# Nanobody substitutions at the surface of a DUF559 domain-containing protein

The surface covered by this nanobody (VHH) consists of a short loop and neighbouring helices, where hydrophobic side chains lie among arginines. It belongs to the target, a DUF559 domain-containing protein from Caulobacteraceae. All structures and outcomes below are computed predictions, plausible but unverified by measurement.

Target sequence: MENTSDTVRNRAKRLRRTMGLSERRLWRLLRANQLDGLHFRRQHPLGPFFLDFYCHAARLVVEVDGGAHSIPGRSEQDRKRDQWLDERGVSTLRLPDHLVENDINGALFEIRRAITTRLGTTEQP

Starting nanobody: QVQLVESGGGSAQPGGSLRLSCAVSGSDFDINSAGWFRQAPGKQRELVARIGALTGRINYADSVKGRFTISRDNGWNTVYLQSNSLKPEDSAVYYCNVKVWDFRLGEILDYWGQGTQVTVSS

Here is the predicted structure of the unmutated complex.
Amino acid sequence: MENTSDTVRNRAKRLRRTMGLSERRLWRLLRANQLDGLHFRRQHPLGPFFLDFYCHAARLVVEVDGGAHSIPGRSEQDRKRDQWLDERGVSTLRLPDHLVENDINGALFEIRRAITTRLGTTEQP
Amino acid sequence: QVQLVESGGGSAQPGGSLRLSCAVSGSDFDINSAGWFRQAPGKQRELVARIGALTGRINYADSVKGRFTISRDNGWNTVYLQSNSLKPEDSAVYYCNVKVWDFRLGEILDYWGQGTQVTVSS
């Protein structure tokens, strides 16, 4: 008999193995400390959640938001998740799927802006 | 395209110092980060130090923390590695690396120098 814990664990494994096109394109830019030398982790577990792309140095999660907003309860779930993260010092940047697919430089601009908001910019004399 | 030229390598005694320089040239590039890697014979290339252009954050390999300092000029025309308290195990070919945004492709591109030898005698 399969228990609920094993079923949840198996579902989490499938989610970590599967990425949509937007997530794959974004990960190609974020992996291997490519962005400003910062380490992003994919599908990072934190509390009850798995974070799409998490940078611990900036306490920033970047989420790619597909067209699932019409699912009942989804907006409230997002708000509660974001609040839970915010209470723990983690900021959420949610990028529309189409932004990543059609304007990767715009998506990058938003990510860089969120990073500087969290960490500041380089200053030299 | 971006071109990188390392200099400042050579021989040192244990406990000595060397300052490595990486001249960065080329047209119309936006630096994402710059760093130094090294490769000893028979070993894999390893990160020594990296500095991010957006935030200025620096990462060092544990083996060099407190001894090596990465820096750059304001225009990112030169990236430096001040290597103090040198040890024989620091002997390697040192490579400059620069990651650049290519806005036309929406990609991060890596550029590497030819390398400069550092030899610390016993």

Residues are numbered sequentially along each chain, without an antibody numbering scheme. At the outset, the binder's CDR1 and CDR2 meet the target loop around Asp36, while CDR3 lies against the target's Arg28, Leu29, Asn105 and Leu108. Each trial is made in, and compared with, the best design so far, called the reference.

## CDR1 and CDR2 at the target loop

In trial 1, Gly52→Tyr, placed in the reference, is predicted to shift binding unfavorably. The binder's Gly52 only grazes the target's Asp36 and Thr122, and the variant cannot be placed reliably. A large ring may not fit at the base of CDR2, so glycine stays.

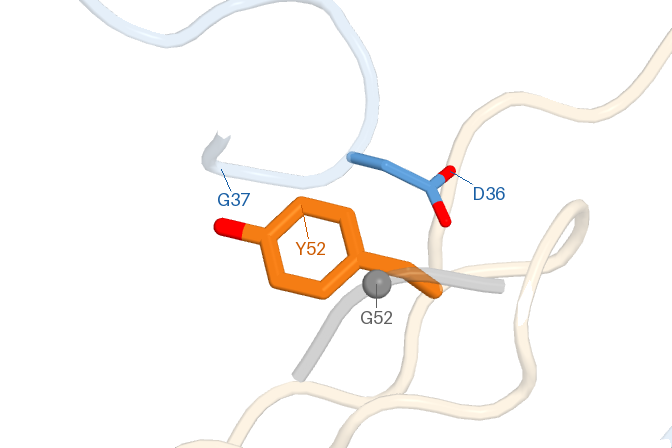
Gly52→Tyr near the target's Asp36 and Gly37, with old side chains in gray, new ones in orange and target residues in blue. The close-ups each come from a single predicted structure, whose polar contacts are dashed; the description keeps to bonds found in a majority of the models.

In trial 2, engagement of the target by the Phe29→Ile + Thr55→Ser variant is expected to wane. The binder's Phe29 has no lasting target contact, whereas its Thr55 hydrogen-bonds to the target's Asp36 through backbone and side chain and rests against Asp36 and Leu119. Serine keeps the hydroxyl but lacks the methyl group. No dependable pose emerges to apportion the loss, and neither substitution is kept.

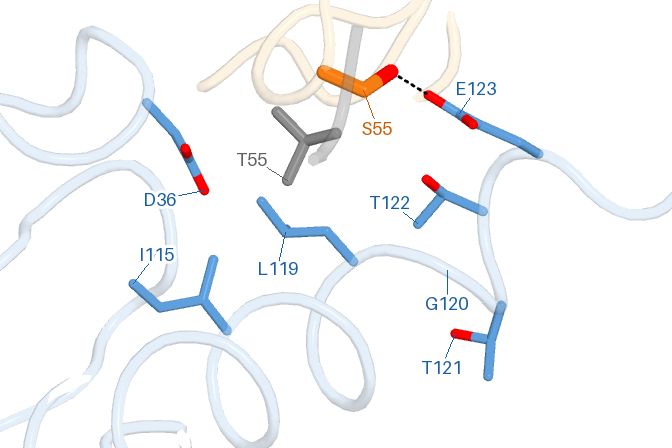
Thr55→Ser with the target's Asp36, Ile115, Leu119 and Thr122.

In trial 3, per the model, Asn32→Asp probably lowers affinity. The binder's Asn32 hydrogen-bonds to the backbone of the target's Gln34 and Asp36 and touches Leu35; the variant's position is uncertain. Aspartate cannot donate hydrogen bonds as the amide does and brings negative charge near Asp36, either of which could explain the loss. Asparagine stays.

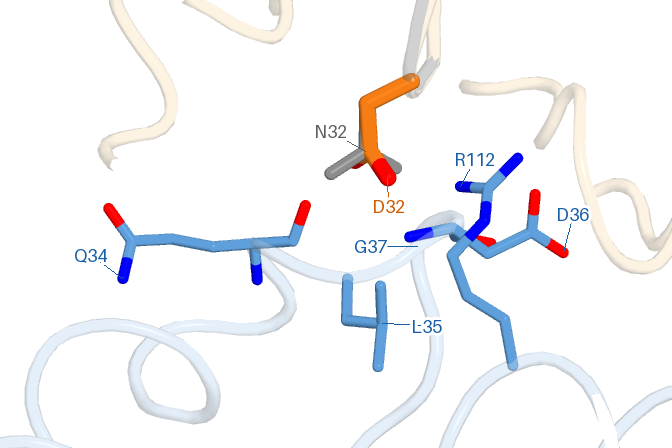
Asn32→Asp, overlaid on the earlier pose, beside the target's Gln34, Leu35 and Asp36.

## CDR3 at the Arg25–Leu29 helix

In trial 4, the Gly106→Leu variant is predicted to bind far more tightly than the reference. The binder's Gly106 merely skims the target, but leucine nestles against the target's Arg25, Arg28, Leu29 and Ile104, and its backbone hydrogen-bonds to Arg28. It probably fills a vacant patch formed by hydrophobic residues and the aliphatic stems of the arginines.

The binder's Phe103 also gains the target's Leu29 and Ile104, and its Leu54 gains Leu35. Losses include the salt bridge from binder Glu107 to target Arg28 and CDR2 contacts with the target's Leu119 and Thr122. This variant becomes the reference.

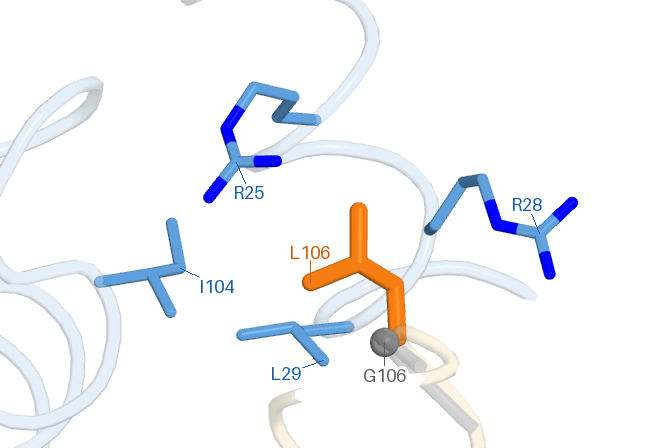
Gly106→Leu among the target's Arg25, Arg28, Leu29 and Ile104, with the old binder overlaid on the new pose.

## CDR2 around Asp36

In trial 5, binding by the Gly56→Tyr + Arg57→Lys variant is predicted to trail far behind that of the reference. Both original residues only brush the target's Asp36 and Glu123, and the variant has no trustworthy placement. The ring may disturb the CDR2 turn, or lysine may replace arginine poorly despite its matching charge. The pair is discarded.

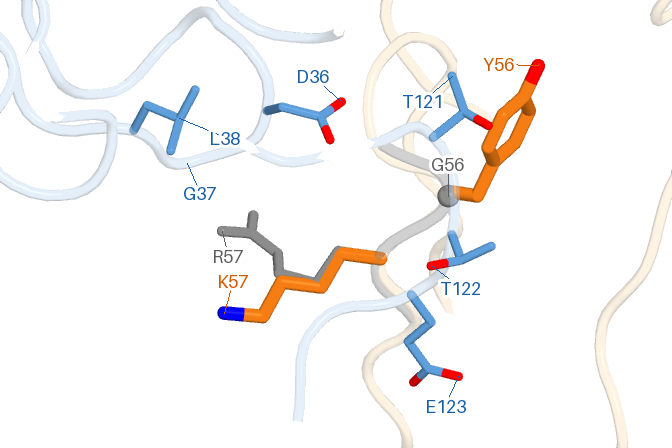
Gly56→Tyr + Arg57→Lys, overlaid on the earlier pose, near the target's Asp36, Gly37 and Glu123.

In trial 6, carrying Ala53→Lys, the nanobody is probably a much weaker binder than the reference. The backbone of its Ala53 hydrogen-bonds to the target's Asp36, and with lysine the model finds no convincing complex. Although the charge complements aspartate, the long side chain may crowd this close backbone approach. Alanine stays.

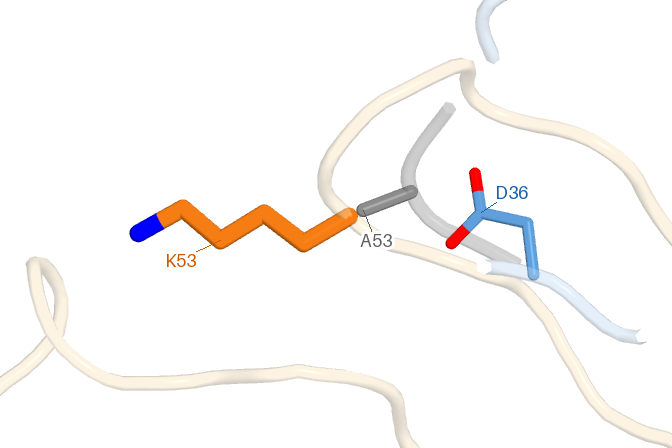
Ala53→Lys beside the target's Asp36.

In trial 7, Gly56→Gln shifts predicted binding very unfavorably. The binder's Gly56 has only marginal contact with the target's Asp36 and Glu123, so lost contacts do not explain why the variant fails to settle into a pose. The turn may need a backbone conformation that glycine adopts most easily, and glycine is retained.

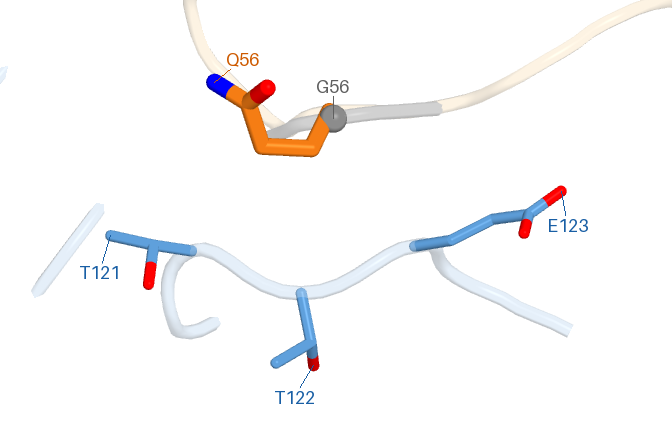
Gly56→Gln, overlaid on the earlier pose, near the target's Thr121, Thr122 and Glu123.

In trial 8, modelled engagement by the Leu54→Gly variant falls sharply. The binder's Leu54 lies against the target's Leu35, Asp36, Arg112 and Ile115, and its backbone hydrogen-bonds to Asp36. The variant cannot be positioned with assurance, plausibly because it loses a hydrophobic anchor spanning loop and helix. Leucine stays.

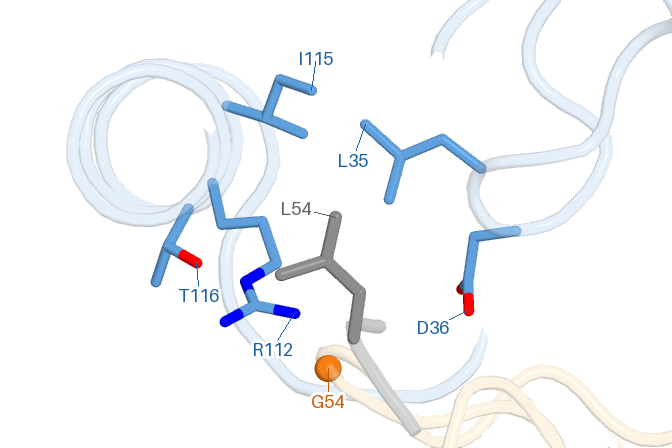
Leu54→Gly, overlaid on the earlier pose, with the target's Leu35, Asp36, Arg112, Ile115 and Thr116.

## CDR3 across the helices

In trial 9, according to the model, Trp101→Phe + Leu106→Tyr probably boosts affinity. The binder's Phe101 keeps tryptophan's contacts with the target's Leu35 and Leu108 but gives up Leu29 and Gln34. Its Tyr106 also gives up Leu29, preserves leucine's other contacts and adds a hydrogen bond to the target's Arg25. A ring with a hydroxyl may suit this partly polar patch, although neither substitution can be credited alone.

The salt bridge from binder Glu107 to target Arg28 returns, while binder Thr55 loses its packing against target Asp36. Both substitutions enter the reference.

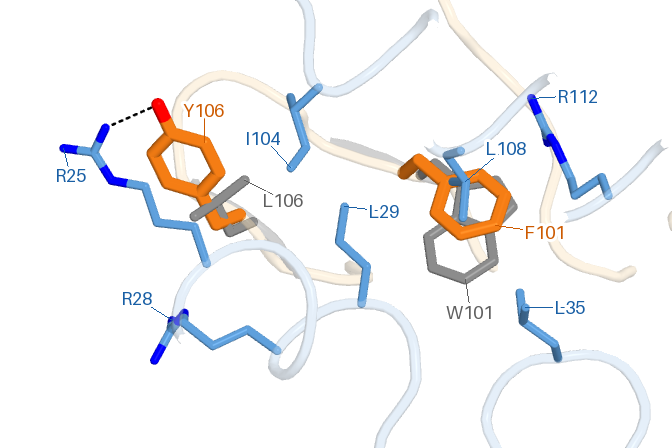
Trp101→Phe + Leu106→Tyr with the target's Arg25, Arg28, Leu29, Leu35, Ile104 and Leu108.

## CDR2 and CDR3 on either side of the site

In trial 10, the Gly56→Gln variant of this updated reference is expected to bind far less tightly. Where glycine grazes the target's Asp36, glutamine reaches Gln124 near the target's C terminus. Meanwhile, binder Asp30 loses a salt bridge to target Arg112, and binder Leu54 leaves target Ile115 and Thr116. Altering the turn appears to unseat its neighbours, so glycine stays.

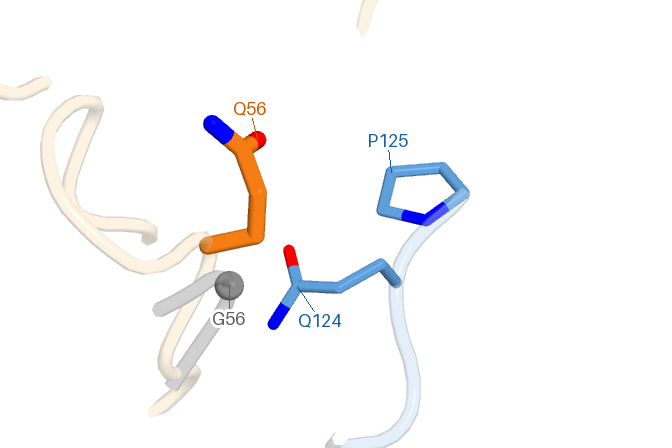
Gly56→Gln near the target's Gln124 and Pro125.

In trial 11, computed binding by the Arg57→Asn + Phe103→Gly variant falls far short of that of the reference. The binder's Arg57 hydrogen-bonds to the backbone of the target's Asp36, and its Phe103 covers the target's Leu29, Ile104, Asn105 and Leu108. Shortening one and removing the other's ring could weaken both sides of the site. No reliable pose results, and the pair is dropped.

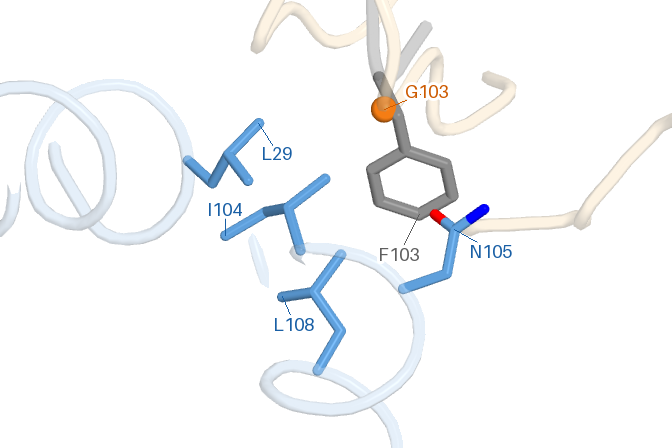
Phe103→Gly opposite the target's Leu29, Ile104, Asn105 and Leu108.

In trial 12, with Phe103→Ala, the nanobody is probably a far weaker binder than the reference. Alanine scarcely reaches the target's Ile104 and Asn105 and abandons Leu29 and Leu108, suggesting that the ring is needed to fill this hydrophobic patch. The binder's Tyr106 and Leu54 also lose packing against the target's Arg28 and Thr116, respectively. New contacts with the target's Pro125 and Glu101 backbone apparently do not compensate. Phenylalanine stays.

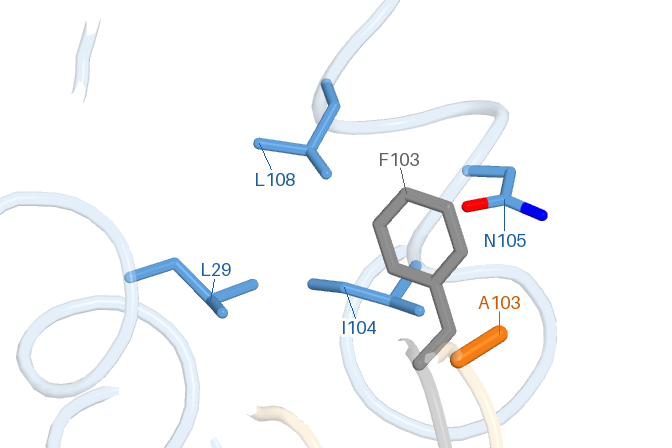
Phe103→Ala with the target's Leu29, Ile104, Asn105 and Leu108.

In trial 13, Arg57→Lys + Tyr106→Gln, introduced into the reference, is predicted to shift binding very unfavorably. Lysine may not reproduce the bond from binder Arg57 to the target's Asp36 backbone, and glutamine offers less surface than tyrosine to the target's Arg25, Arg28 and Ile104. The variant's placement is unresolved, as is each substitution's share of the loss. Neither is kept.

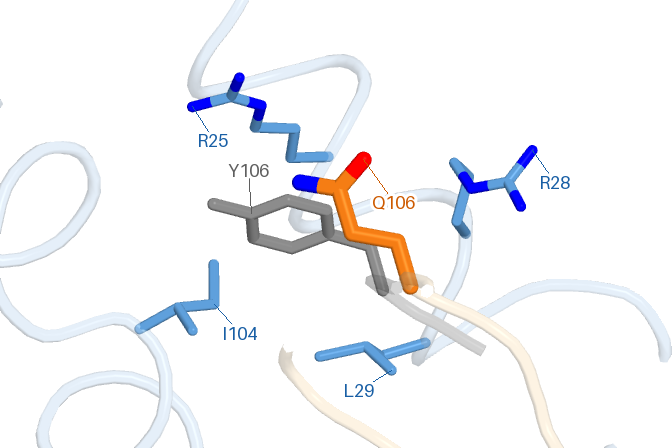
Tyr106→Gln, overlaid on the earlier pose, among the target's Arg25, Arg28, Leu29 and Ile104.

In trial 14, predicted engagement by the Thr55→Ser + Tyr106→Phe variant drops steeply. Phenylalanine lacks the hydroxyl available for bonding to the target's Arg25, and serine may hold the target's Asp36 less firmly than the branched threonine. No credible complex emerges. Since Leu106 serves without a hydroxyl in trial 4, that group alone may not explain the result. The reference stands.

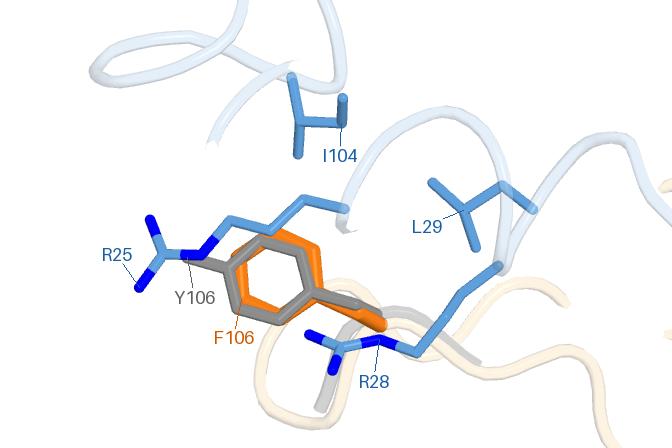
Tyr106→Phe beside the target's Arg25, Arg28, Leu29 and Ile104.

## CDR1 behind the contact surface

In trial 15, the model indicates that Phe29→Ile probably raises affinity. Neither side chain makes steady contact with the target, and the only other change is that binder Leu54 loses target Leu35. The contacts do not explain the gain, which might arise from the shape of CDR1. The result casts suspicion on Thr55→Ser in trial 2, though the background differs. Ile29 joins the reference.

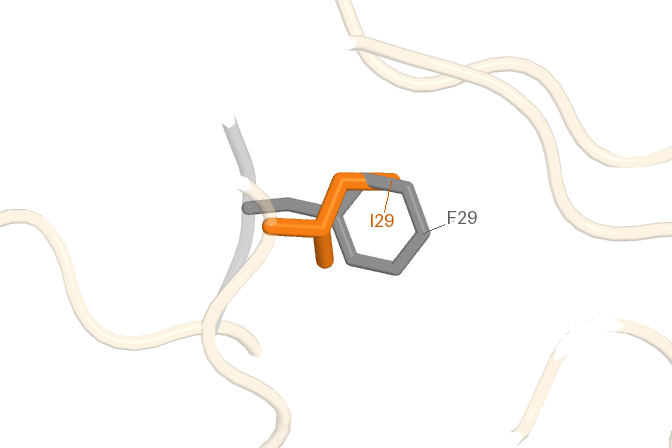
Phe29→Ile, with no target residue close enough to be drawn.

## The Leu108–Thr116 helix and adjoining loop

In trial 16, the Phe101→Tyr variant is predicted to bind about as tightly as the reference. The binder's ring stays on the target's Leu108 but exchanges Leu35 for Arg112, while binder Leu54 regains Leu35. These changes seem to balance, and phenylalanine is retained.

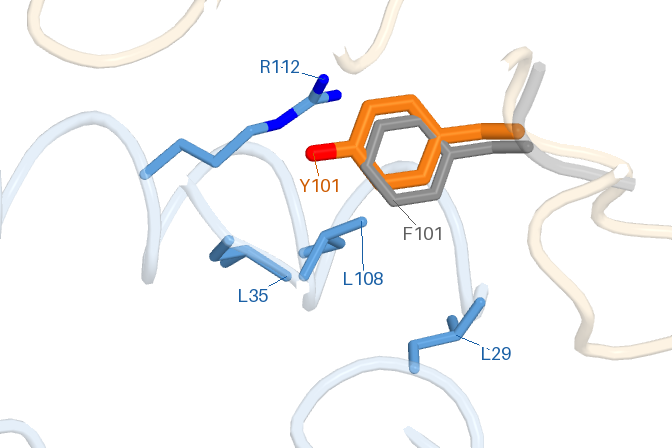
Phe101→Tyr with the target's Leu29, Leu35, Leu108 and Arg112.

In trial 17, binding by the Ala53→Lys + Thr55→Ser variant is expected to lag far behind that of the reference. The binder's Ala53 lightly touches the target's Asp36, while its Thr55 hydrogen-bonds to and rests against it. The variant has no well-defined pose. Lysine alone is costly in trial 6, so serine's contribution is unclear. Both are discarded.

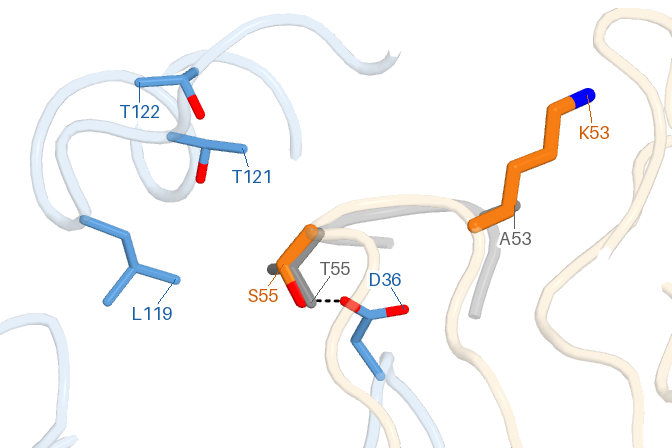
Ala53→Lys + Thr55→Ser near the target's Asp36, Leu119 and Thr122.

In trial 18, bearing Leu54→His, the nanobody is probably a much weaker binder than the reference. Its Leu54 fits against the target's Asp36, Arg112, Ile115 and Thr116, whereas the histidine variant cannot be placed securely. Together with trial 8, this suggests a need for aliphatic bulk that a flat, polar ring does not supply. Leucine stays.

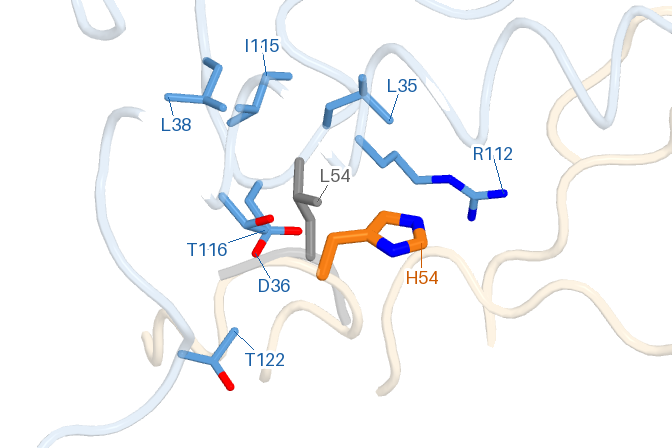
Leu54→His, overlaid on the earlier pose, among the target's Asp36, Arg112, Ile115 and Thr116.

## The complete interface

The best design overall is that of trial 15, which differs from the start by Phe29→Ile + Trp101→Phe + Gly106→Tyr. It is predicted to bind far better than the starting nanobody, and the model is confident in its interface.

Final nanobody: QVQLVESGGGSAQPGGSLRLSCAVSGSDIDINSAGWFRQAPGKQRELVARIGALTGRINYADSVKGRFTISRDNGWNTVYLQSNSLKPEDSAVYYCNVKVFDFRLYEILDYWGQGTQVTVSS

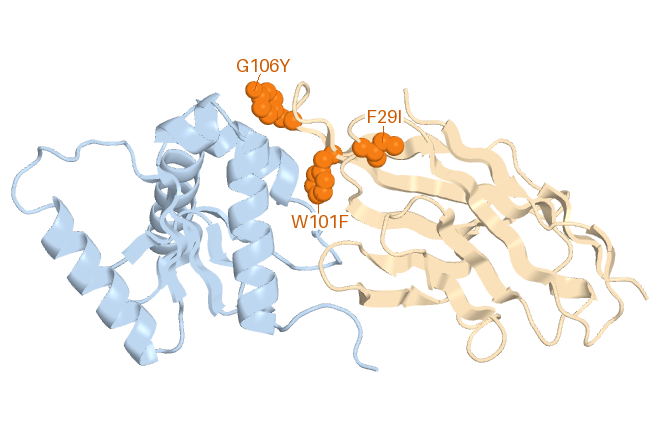
The final complex, with the target in pale blue, the binder in pale orange and side chains that differ from the start as orange spheres.

Across the target's helices, the predictions favor large hydrophobic or aromatic side chains in CDR3. Binder position 106 benefits from bulk against the target's Arg25, Arg28 and Ile104, with tyrosine adding a hydrogen bond. Phe103 covers the target's Leu29, Ile104 and Leu108, and position 101 accepts phenylalanine or tyrosine against the target's Leu108. The binder's acidic Asp30 and Glu107 pair with the target's Arg112 and Arg28, respectively, while its Ile29 is favored without touching the target.

At the target loop, the predictions favor the original CDR2, with Leu54 as a hydrophobic anchor and residues 54 to 57 hydrogen-bonding to the target's Asp36, supported by the neutral amide of binder Asn32. They disfavor larger side chains at binder Gly52, Ala53 and Gly56, aspartate at 32, glycine or histidine at 54, and removal of the ring at 103. Retaining Thr55 and Arg57 is also favored, though less certainly, because each is only ever changed alongside another residue.